Researcher: The target is a YlbG family protein from the Terrabacteria group: MEIARKLLIVYYNNPNCLKKVASFGNLIYHSTKLRYAYIYVDEKNHKQIMESIKKINGVIKVEVSLNDLSDLRFNI

The starting antibody Fv, numbered sequentially along each chain, is: VH: QVQLLESGAELARPGASVKLSCKASGYTFTIYNMQWVRQRPGQGLEWIGAINPGKGRTRYSQKFKGKATLTADTSSSTASMQLSSLASEDSAVYYCARLTVRTNYWGQGTSVTVSS VL: DIQMTQSPSSLSASLGGKVTITCKANQDIRDDVAWYQHKPGKGPRLLIYYADSLLSGISSRFSGSGSGRDYSFSISNLEPEDAATYYCLQYLSLSLTFGGGTKLEIK

This is the structural model for those sequences.
Amino acid sequence: MEIARKLLIVYYNNPNCLKKVASFGNLIYHSTKLRYAYIYVDEKNHKQIMESIKKINGVIKVEVSLNDLSDLRFNI
Amino acid sequence: QVQLLESGAELARPGASVKLSCKASGYTFTIYNMQWVRQRPGQGLEWIGAINPGKGRTRYSQKFKGKATLTADTSSSTASMQLSSLASEDSAVYYCARLTVRTNYWGQGTSVTVSS
Amino acid sequence: DIQMTQSPSSLSASLGGKVTITCKANQDIRDDVAWYQHKPGKGPRLLIYYADSLLSGISSRFSGSGSGRDYSFSISNLEPEDAATYYCLQYLSLSLTFGGGTKLEIK
């Protein structure tokens, strides 16, 4: 069974938020230097999840990727 | 503020190759995909492909496989597209674009003219 | 690649009128549809995302609807600046697809 997903781009100013951010989905990457993270979330709930992530202390901005070229699962 | 500055117009002969560039500024280049889109005279927009500059991954429209090659240079924040084996049907305006579901930033377009 | 069939290819309409443009996908695309406006000499401009969500700052005269494979875009109370070519874009797949475009003339 394949679950449809959306990739969110999460900007943050405090890495302490990353554990809470990761609780919403599958955090596949983060950059400590550039202060952003990629997280996969379920497609059906992604709008609600995005609003919840925006409210986490330390999160600056959340965006949705148009076409996901960052999916590491395809790299075997 | 996000800005995409494309290279200048190109004149080429059939069979030649050209390399178009798109210099990004105002954001962290490696985070977002860069899209490439063309418009032939009197025709609609055609998606060519995209590159993730941070991961180096590419995706191409079936039509443009073997025609277009996408690269990115993170040190100069520049995405490039090489068009090979040019033919008259490749004469078009070529755009780079940084697109998400809710945002869109487009270069000014680069004209490529292929003539004998 | 997912196919997007956009119609009509062109149309002409009067100021103050309403037009509707359609796109049909060859498979269910789950509302992953955007609508773009493109004027000569300018880059395309995003109007609608998620099939029916109006981008912030875009006039409410623009609207979108549809589901599954069938999507529509409408402009009400037409103004002279609405003369442009309009495109649907599917983004369900990693390979994006524009519709063929609809050239709108205002007479």

How does it sit?

Modeller: All structures and outcomes here are computed, and only experiments could confirm them. Binder residues are marked heavy or light; the rest are the target's. Heavy I31 and Y32 cover strand residues I9 and Y11, while heavy V101 pairs backbones with V64. Both chains hold the L66 to L69 loop, and light R30 and D32 form salt bridges with E43 and K6 respectively.

Researcher: What about heavy R57N/T103R with light L94S? Heavy R57 lies against L69, D71 and L72, heavy T103 grazes E63, and light L94 meets N67 and D68.

Modeller: That design is predicted to bind worse, and no reliable pose emerges. Shortening two loop contacts may matter, but the swaps can't be separated.

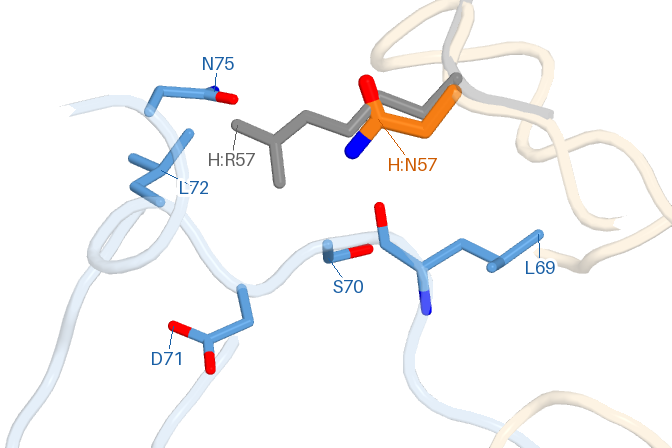
Heavy R57N overlaid on the template pose near L69, D71 and L72, with the old side chain gray, the new orange and target residues blue. Only one of the repeated predictions is pictured each time, with dashes for its possible hydrogen bonds; a bond that most other predictions lack is treated as absent in the text.

Researcher: And heavy A50I? The alanine just reaches N67 and L69.

Modeller: It is predicted to be harmful. The pose is uncertain, but branched isoleucine may crowd the target loop.

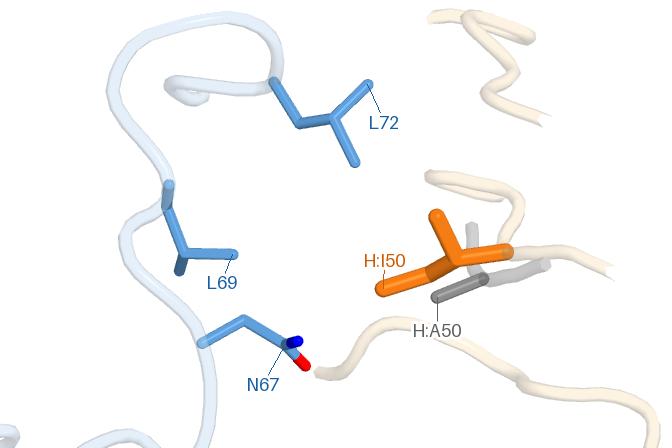
Heavy A50I beside target N67, L69 and L72.

Researcher: Take heavy I31L/R57K with light R30Y. Heavy I31 covers I9, Y11 and Y36, heavy R57 hydrogen-bonds to D71's backbone, and light R30 pairs with E43.

Modeller: This is a poorer predicted binder, without a dependable placement. Tyrosine cannot keep the salt bridge, though any of the swaps could contribute.

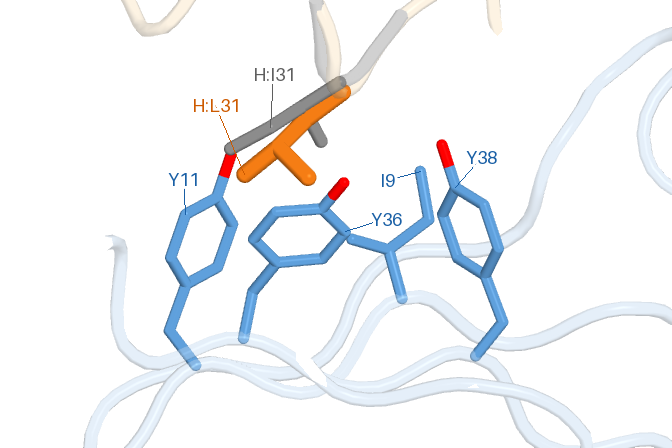
Heavy I31L overlaid on the template pose near target I9, Y11, Y36 and Y38.

Researcher: Light Y50 rests on H46 and K47 and hydrogen-bonds to H46. What does light Y50F do?

Modeller: It is expected to reduce affinity. The new contacts are unresolved, but only the hydroxyl is removed, suggesting its hydrogen bond matters.

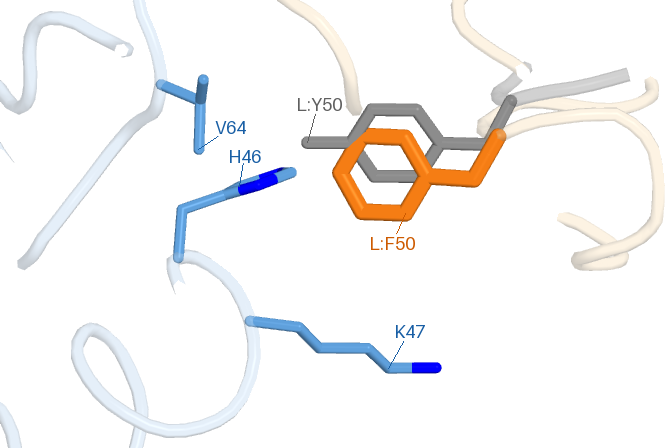
Light Y50F beside target H46, K47 and V64.

Researcher: And light L92Y, where leucine has no lasting contact?

Modeller: It is predicted to be harmless but no improvement, so the starting design remains the template for further swaps. Tyrosine skims K6 and E43, while heavy I31 and Y32 lose their packing against Y11.

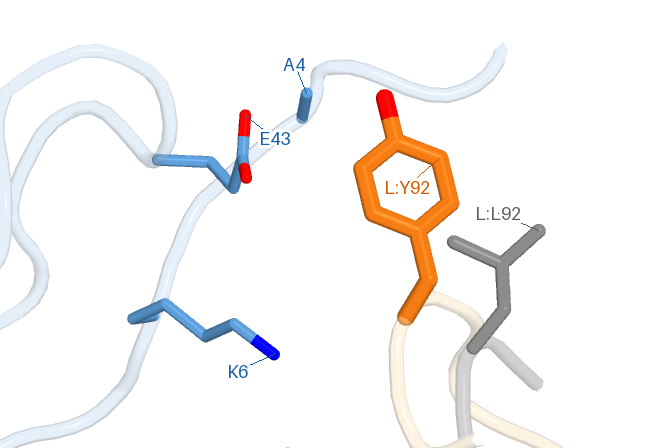
Light L92Y beside target A4, K6 and E43.

Researcher: Heavy G54 also lacks a regular partner. What about heavy G54K?

Modeller: This design is predicted to bind better and becomes the template. The lysine hydrogen-bonds to Y29, which heavy K55 releases. Heavy T100 gains contact with E63, and heavy R102 with M50. Replacing flexible glycine may settle the loops, so the new bond to Y29 need not be the cause.

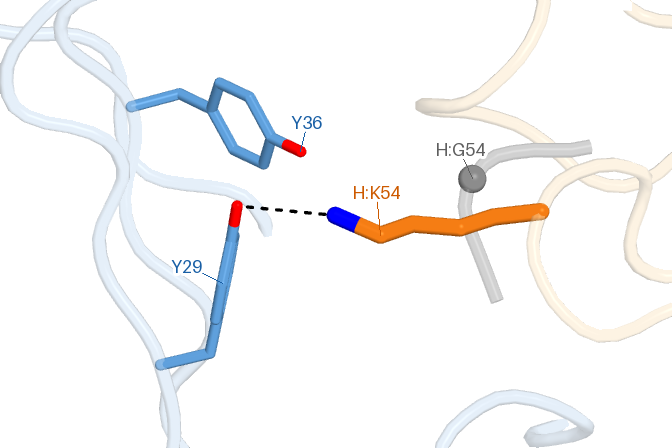
Heavy G54K beside target Y29 and Y36.

Researcher: Consider light S53K/L92Y/L94N. Light S53 has no regular contact, light L92 now leans on E43, and light L94 meets N67 and D68.

Modeller: Together they are predicted to stabilize the complex, and all carry forward. Light K53 stays unengaged and light Y92 brushes K6 and E43. Light N94 keeps leucine's contacts and adds a hydrogen bond to D68's backbone. An amide plausibly suits this polar loop, though its share isn't isolated.

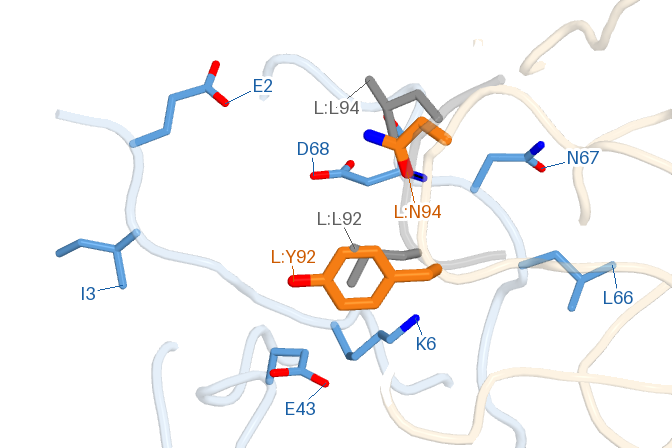
Light L94N/L92Y with target K6, E43, N67 and D68.

Researcher: What of heavy I31T? Isoleucine sits against I9 and Y36, with its backbone bonded to Y38.

Modeller: It is predicted to bind far worse, with no settled pose. Smaller, polar threonine probably covers that hydrophobic patch poorly.

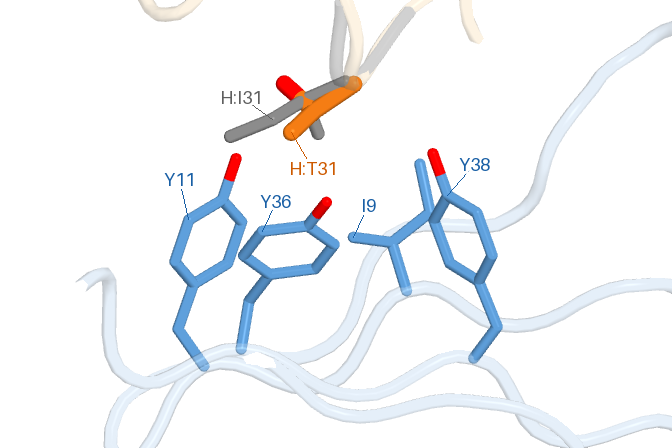
Heavy I31T overlaid on the template pose near target I9, Y36 and Y38.

Researcher: And heavy I51L/T103D with light L96R? Heavy I51 grazes L69, heavy T103 hydrogen-bonds to E63, and light L96 contacts L66.

Modeller: They are predicted to destabilize the complex greatly. The geometry is unclear, but aspartate could repel E63, and arginine could bury a charge against L66.

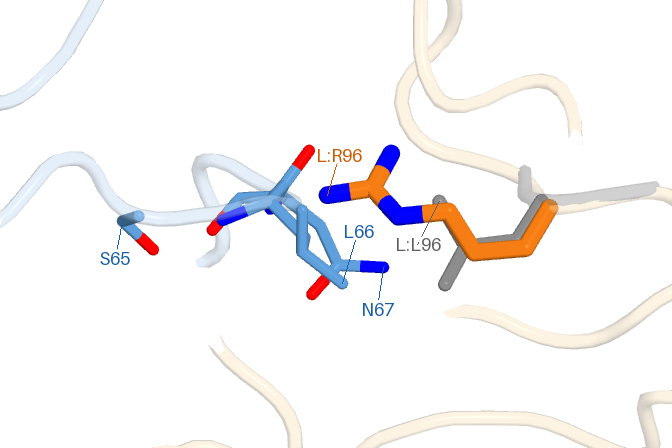
Light L96R overlaid on the template pose near target S65, L66 and N67.

Researcher: How about heavy T28L/T30V with light Y92K? Heavy T28 rests on L34, heavy T30 brushes Y38, and light Y92 skims K6 and E43.

Modeller: That is a far poorer predicted binder. Heavy L28 keeps L34, heavy V30 grazes Y36 and Y38, and light K92 gains a salt bridge with E43. However, heavy I31 leaves I9, and hydrogen bonds from heavy T100 to E63 and light Y91 to K6 disappear. Those losses may outweigh the new bridge.

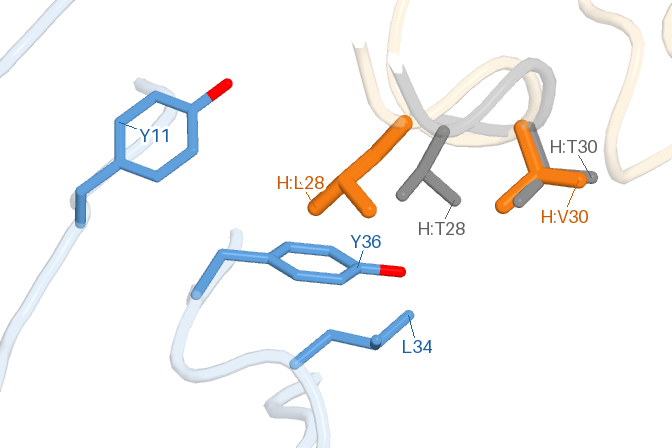
Heavy T28L/T30V with target Y11, L34 and Y36.

Researcher: Take heavy T30D/T100Y with light Y50R. Heavy T30 brushes Y38, while heavy T100 and light Y50 hydrogen-bond to E63 and H46 respectively.

Modeller: The set is expected to reduce affinity sharply, and its placement is unreliable. Tyrosine may be too bulky beside E63, and arginine may repel K47.

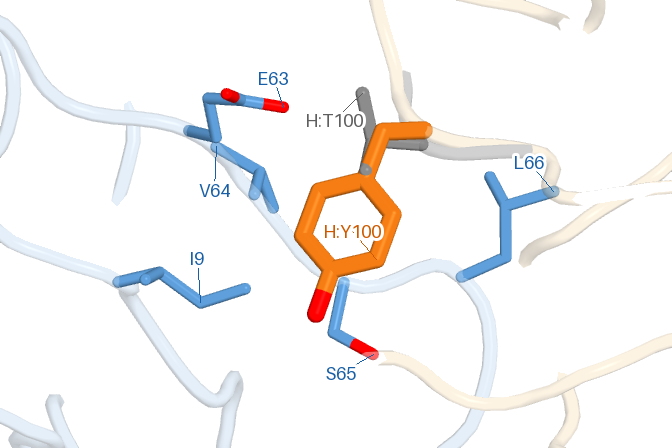
Heavy T100Y overlaid on the template pose near target I9, E63 and V64.

Researcher: What about light N94I? Asparagine lies against N67 and D68, hydrogen-bonding to both.

Modeller: The swap is predicted to be harmful. Only its backbone bond to N67 survives, and heavy T100 loses its bond to E63. This supports a preference for an amide here.

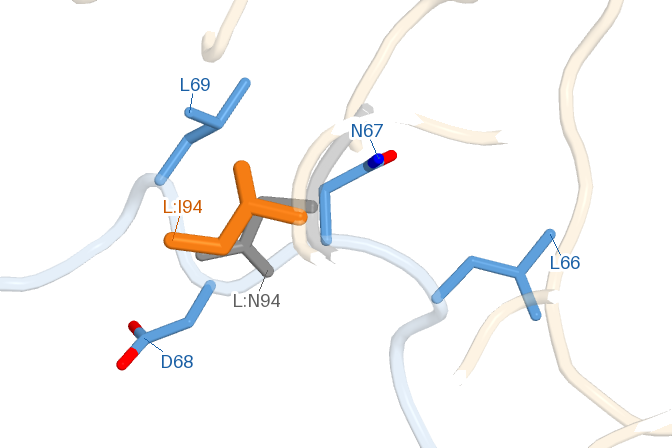
Light N94I beside target L66, N67, D68 and L69.

Researcher: Heavy R102 bonds to V62's backbone and lies near the target's K54. What does heavy R102F do?

Modeller: It is expected to enhance affinity and joins the template. The ring nestles against M50, E63 and V64, although heavy Y32 lets go of E63. Nonpolar packing and relief of repulsion between positive charges probably both help.

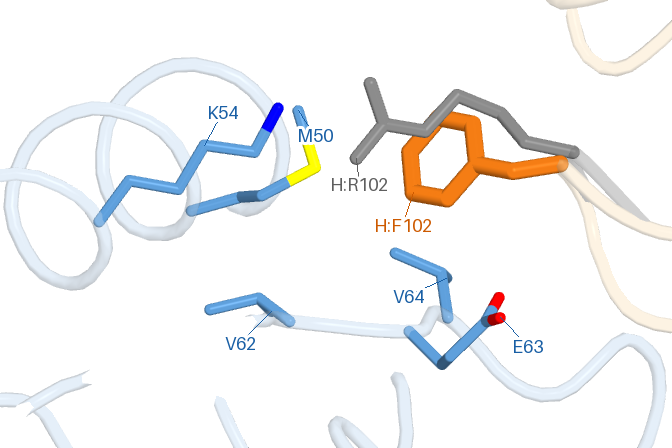
Heavy R102F among target M50, K54, V62, E63 and V64.

Researcher: And heavy N33H? Asparagine hydrogen-bonds to S65 and to N67's side chain and backbone, and touches L69.

Modeller: That design is predicted to bind worse. Histidine lies against N67 and L69 and keeps the bond to N67's backbone, but loses the others. Its ring apparently cannot match the amide's geometry.

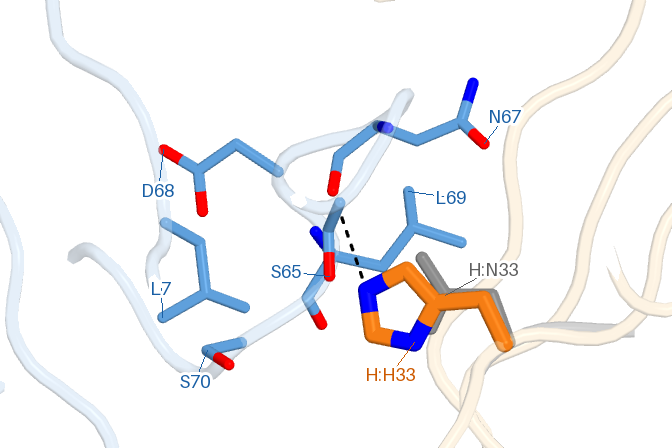
Heavy N33H beside target S65, N67 and L69.

Researcher: Consider heavy L99F with light R30V/D31W. Heavy L99 contacts L66, light R30 engages E43, K44 and K47, and light D31 grazes K47.

Modeller: These are predicted to be very harmful, leaving no clear pose. Valine gives up the E43 salt bridge and the aromatics may crowd the interface, but individual effects are unknown.

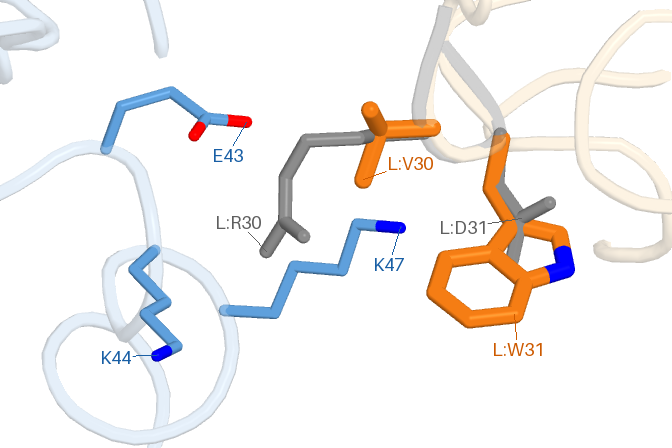
Light R30V/D31W overlaid on the template pose near target E43, K44 and K47.

Researcher: What of heavy T30V/T100V with light N94L? Heavy T30's backbone bonds to Y38, heavy T100 to E63, and light N94 to N67 and D68.

Modeller: The result is a much poorer predicted binder, with unresolved contacts. Removing the polar groups facing E63 and D68 is a plausible cause.

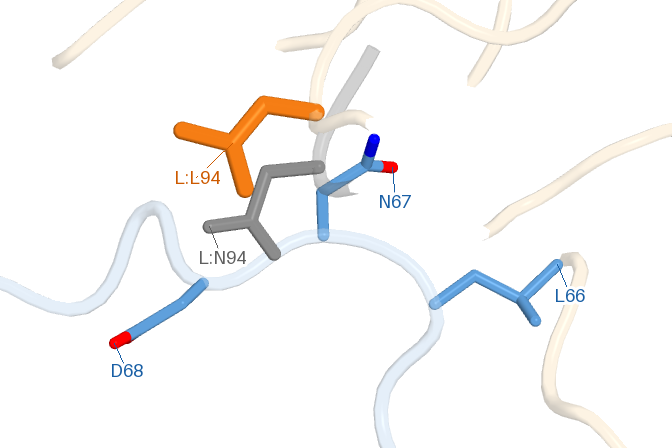
Light N94L beside target L66, N67 and D68.

Researcher: And heavy K54N? Lysine lies along Y29 and hydrogen-bonds to it.

Modeller: Predicted binding is about the same, so the template stays. Asparagine makes no lasting contact, suggesting that the Y29 interaction is dispensable.

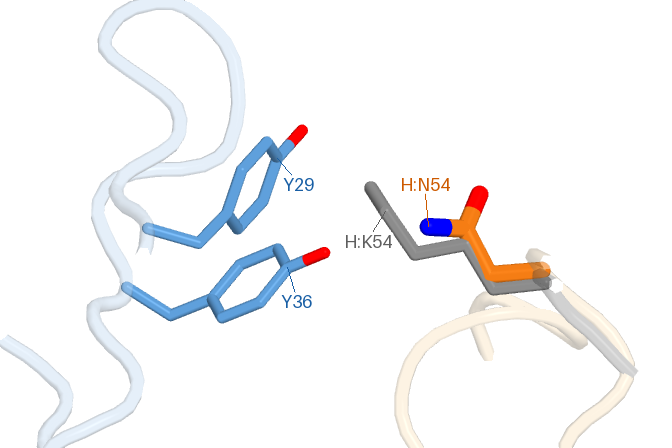
Heavy K54N beside target Y29 and Y36.

Researcher: Which design comes out best?

Modeller: The one carrying heavy G54K/R102F and light S53K/L92Y/L94N is predicted to bind far better than the start, with a confidently modelled interface: VH: QVQLLESGAELARPGASVKLSCKASGYTFTIYNMQWVRQRPGQGLEWIGAINPKKGRTRYSQKFKGKATLTADTSSSTASMQLSSLASEDSAVYYCARLTVFTNYWGQGTSVTVSS VL: DIQMTQSPSSLSASLGGKVTITCKANQDIRDDVAWYQHKPGKGPRLLIYYADKLLSGISSRFSGSGSGRDYSFSISNLEPEDAATYYCLQYYSNSLTFGGGTKLEIK

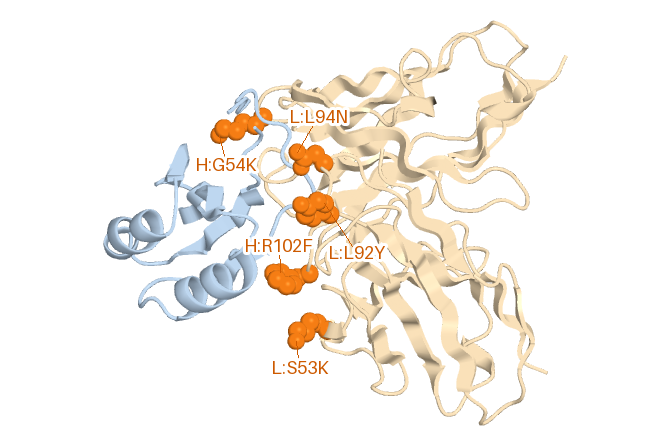
The final complex, with the target pale blue, the binder pale orange and changed side chains as orange spheres.

Researcher: What does this target want from a binder?

Modeller: The predictions favor hydrophobic side chains on its nonpolar patches: heavy I31 against I9 and Y36, heavy F102 against M50 and V64, and heavy L99 and light L96 around L66. Along the S65 to D68 loop they favor amides, at heavy N33 and light N94. They also favor keeping light Y50's hydroxyl for H46 and, on evidence from combined swaps, heavy T100 for E63 and light R30 for E43. Heavy position 54 accepts lysine or asparagine.

They argue against extra bulk at heavy 50, a small polar residue at heavy 31, a positive charge near the target's K54, and trading well-placed hydrogen bonds for hydrophobic side chains.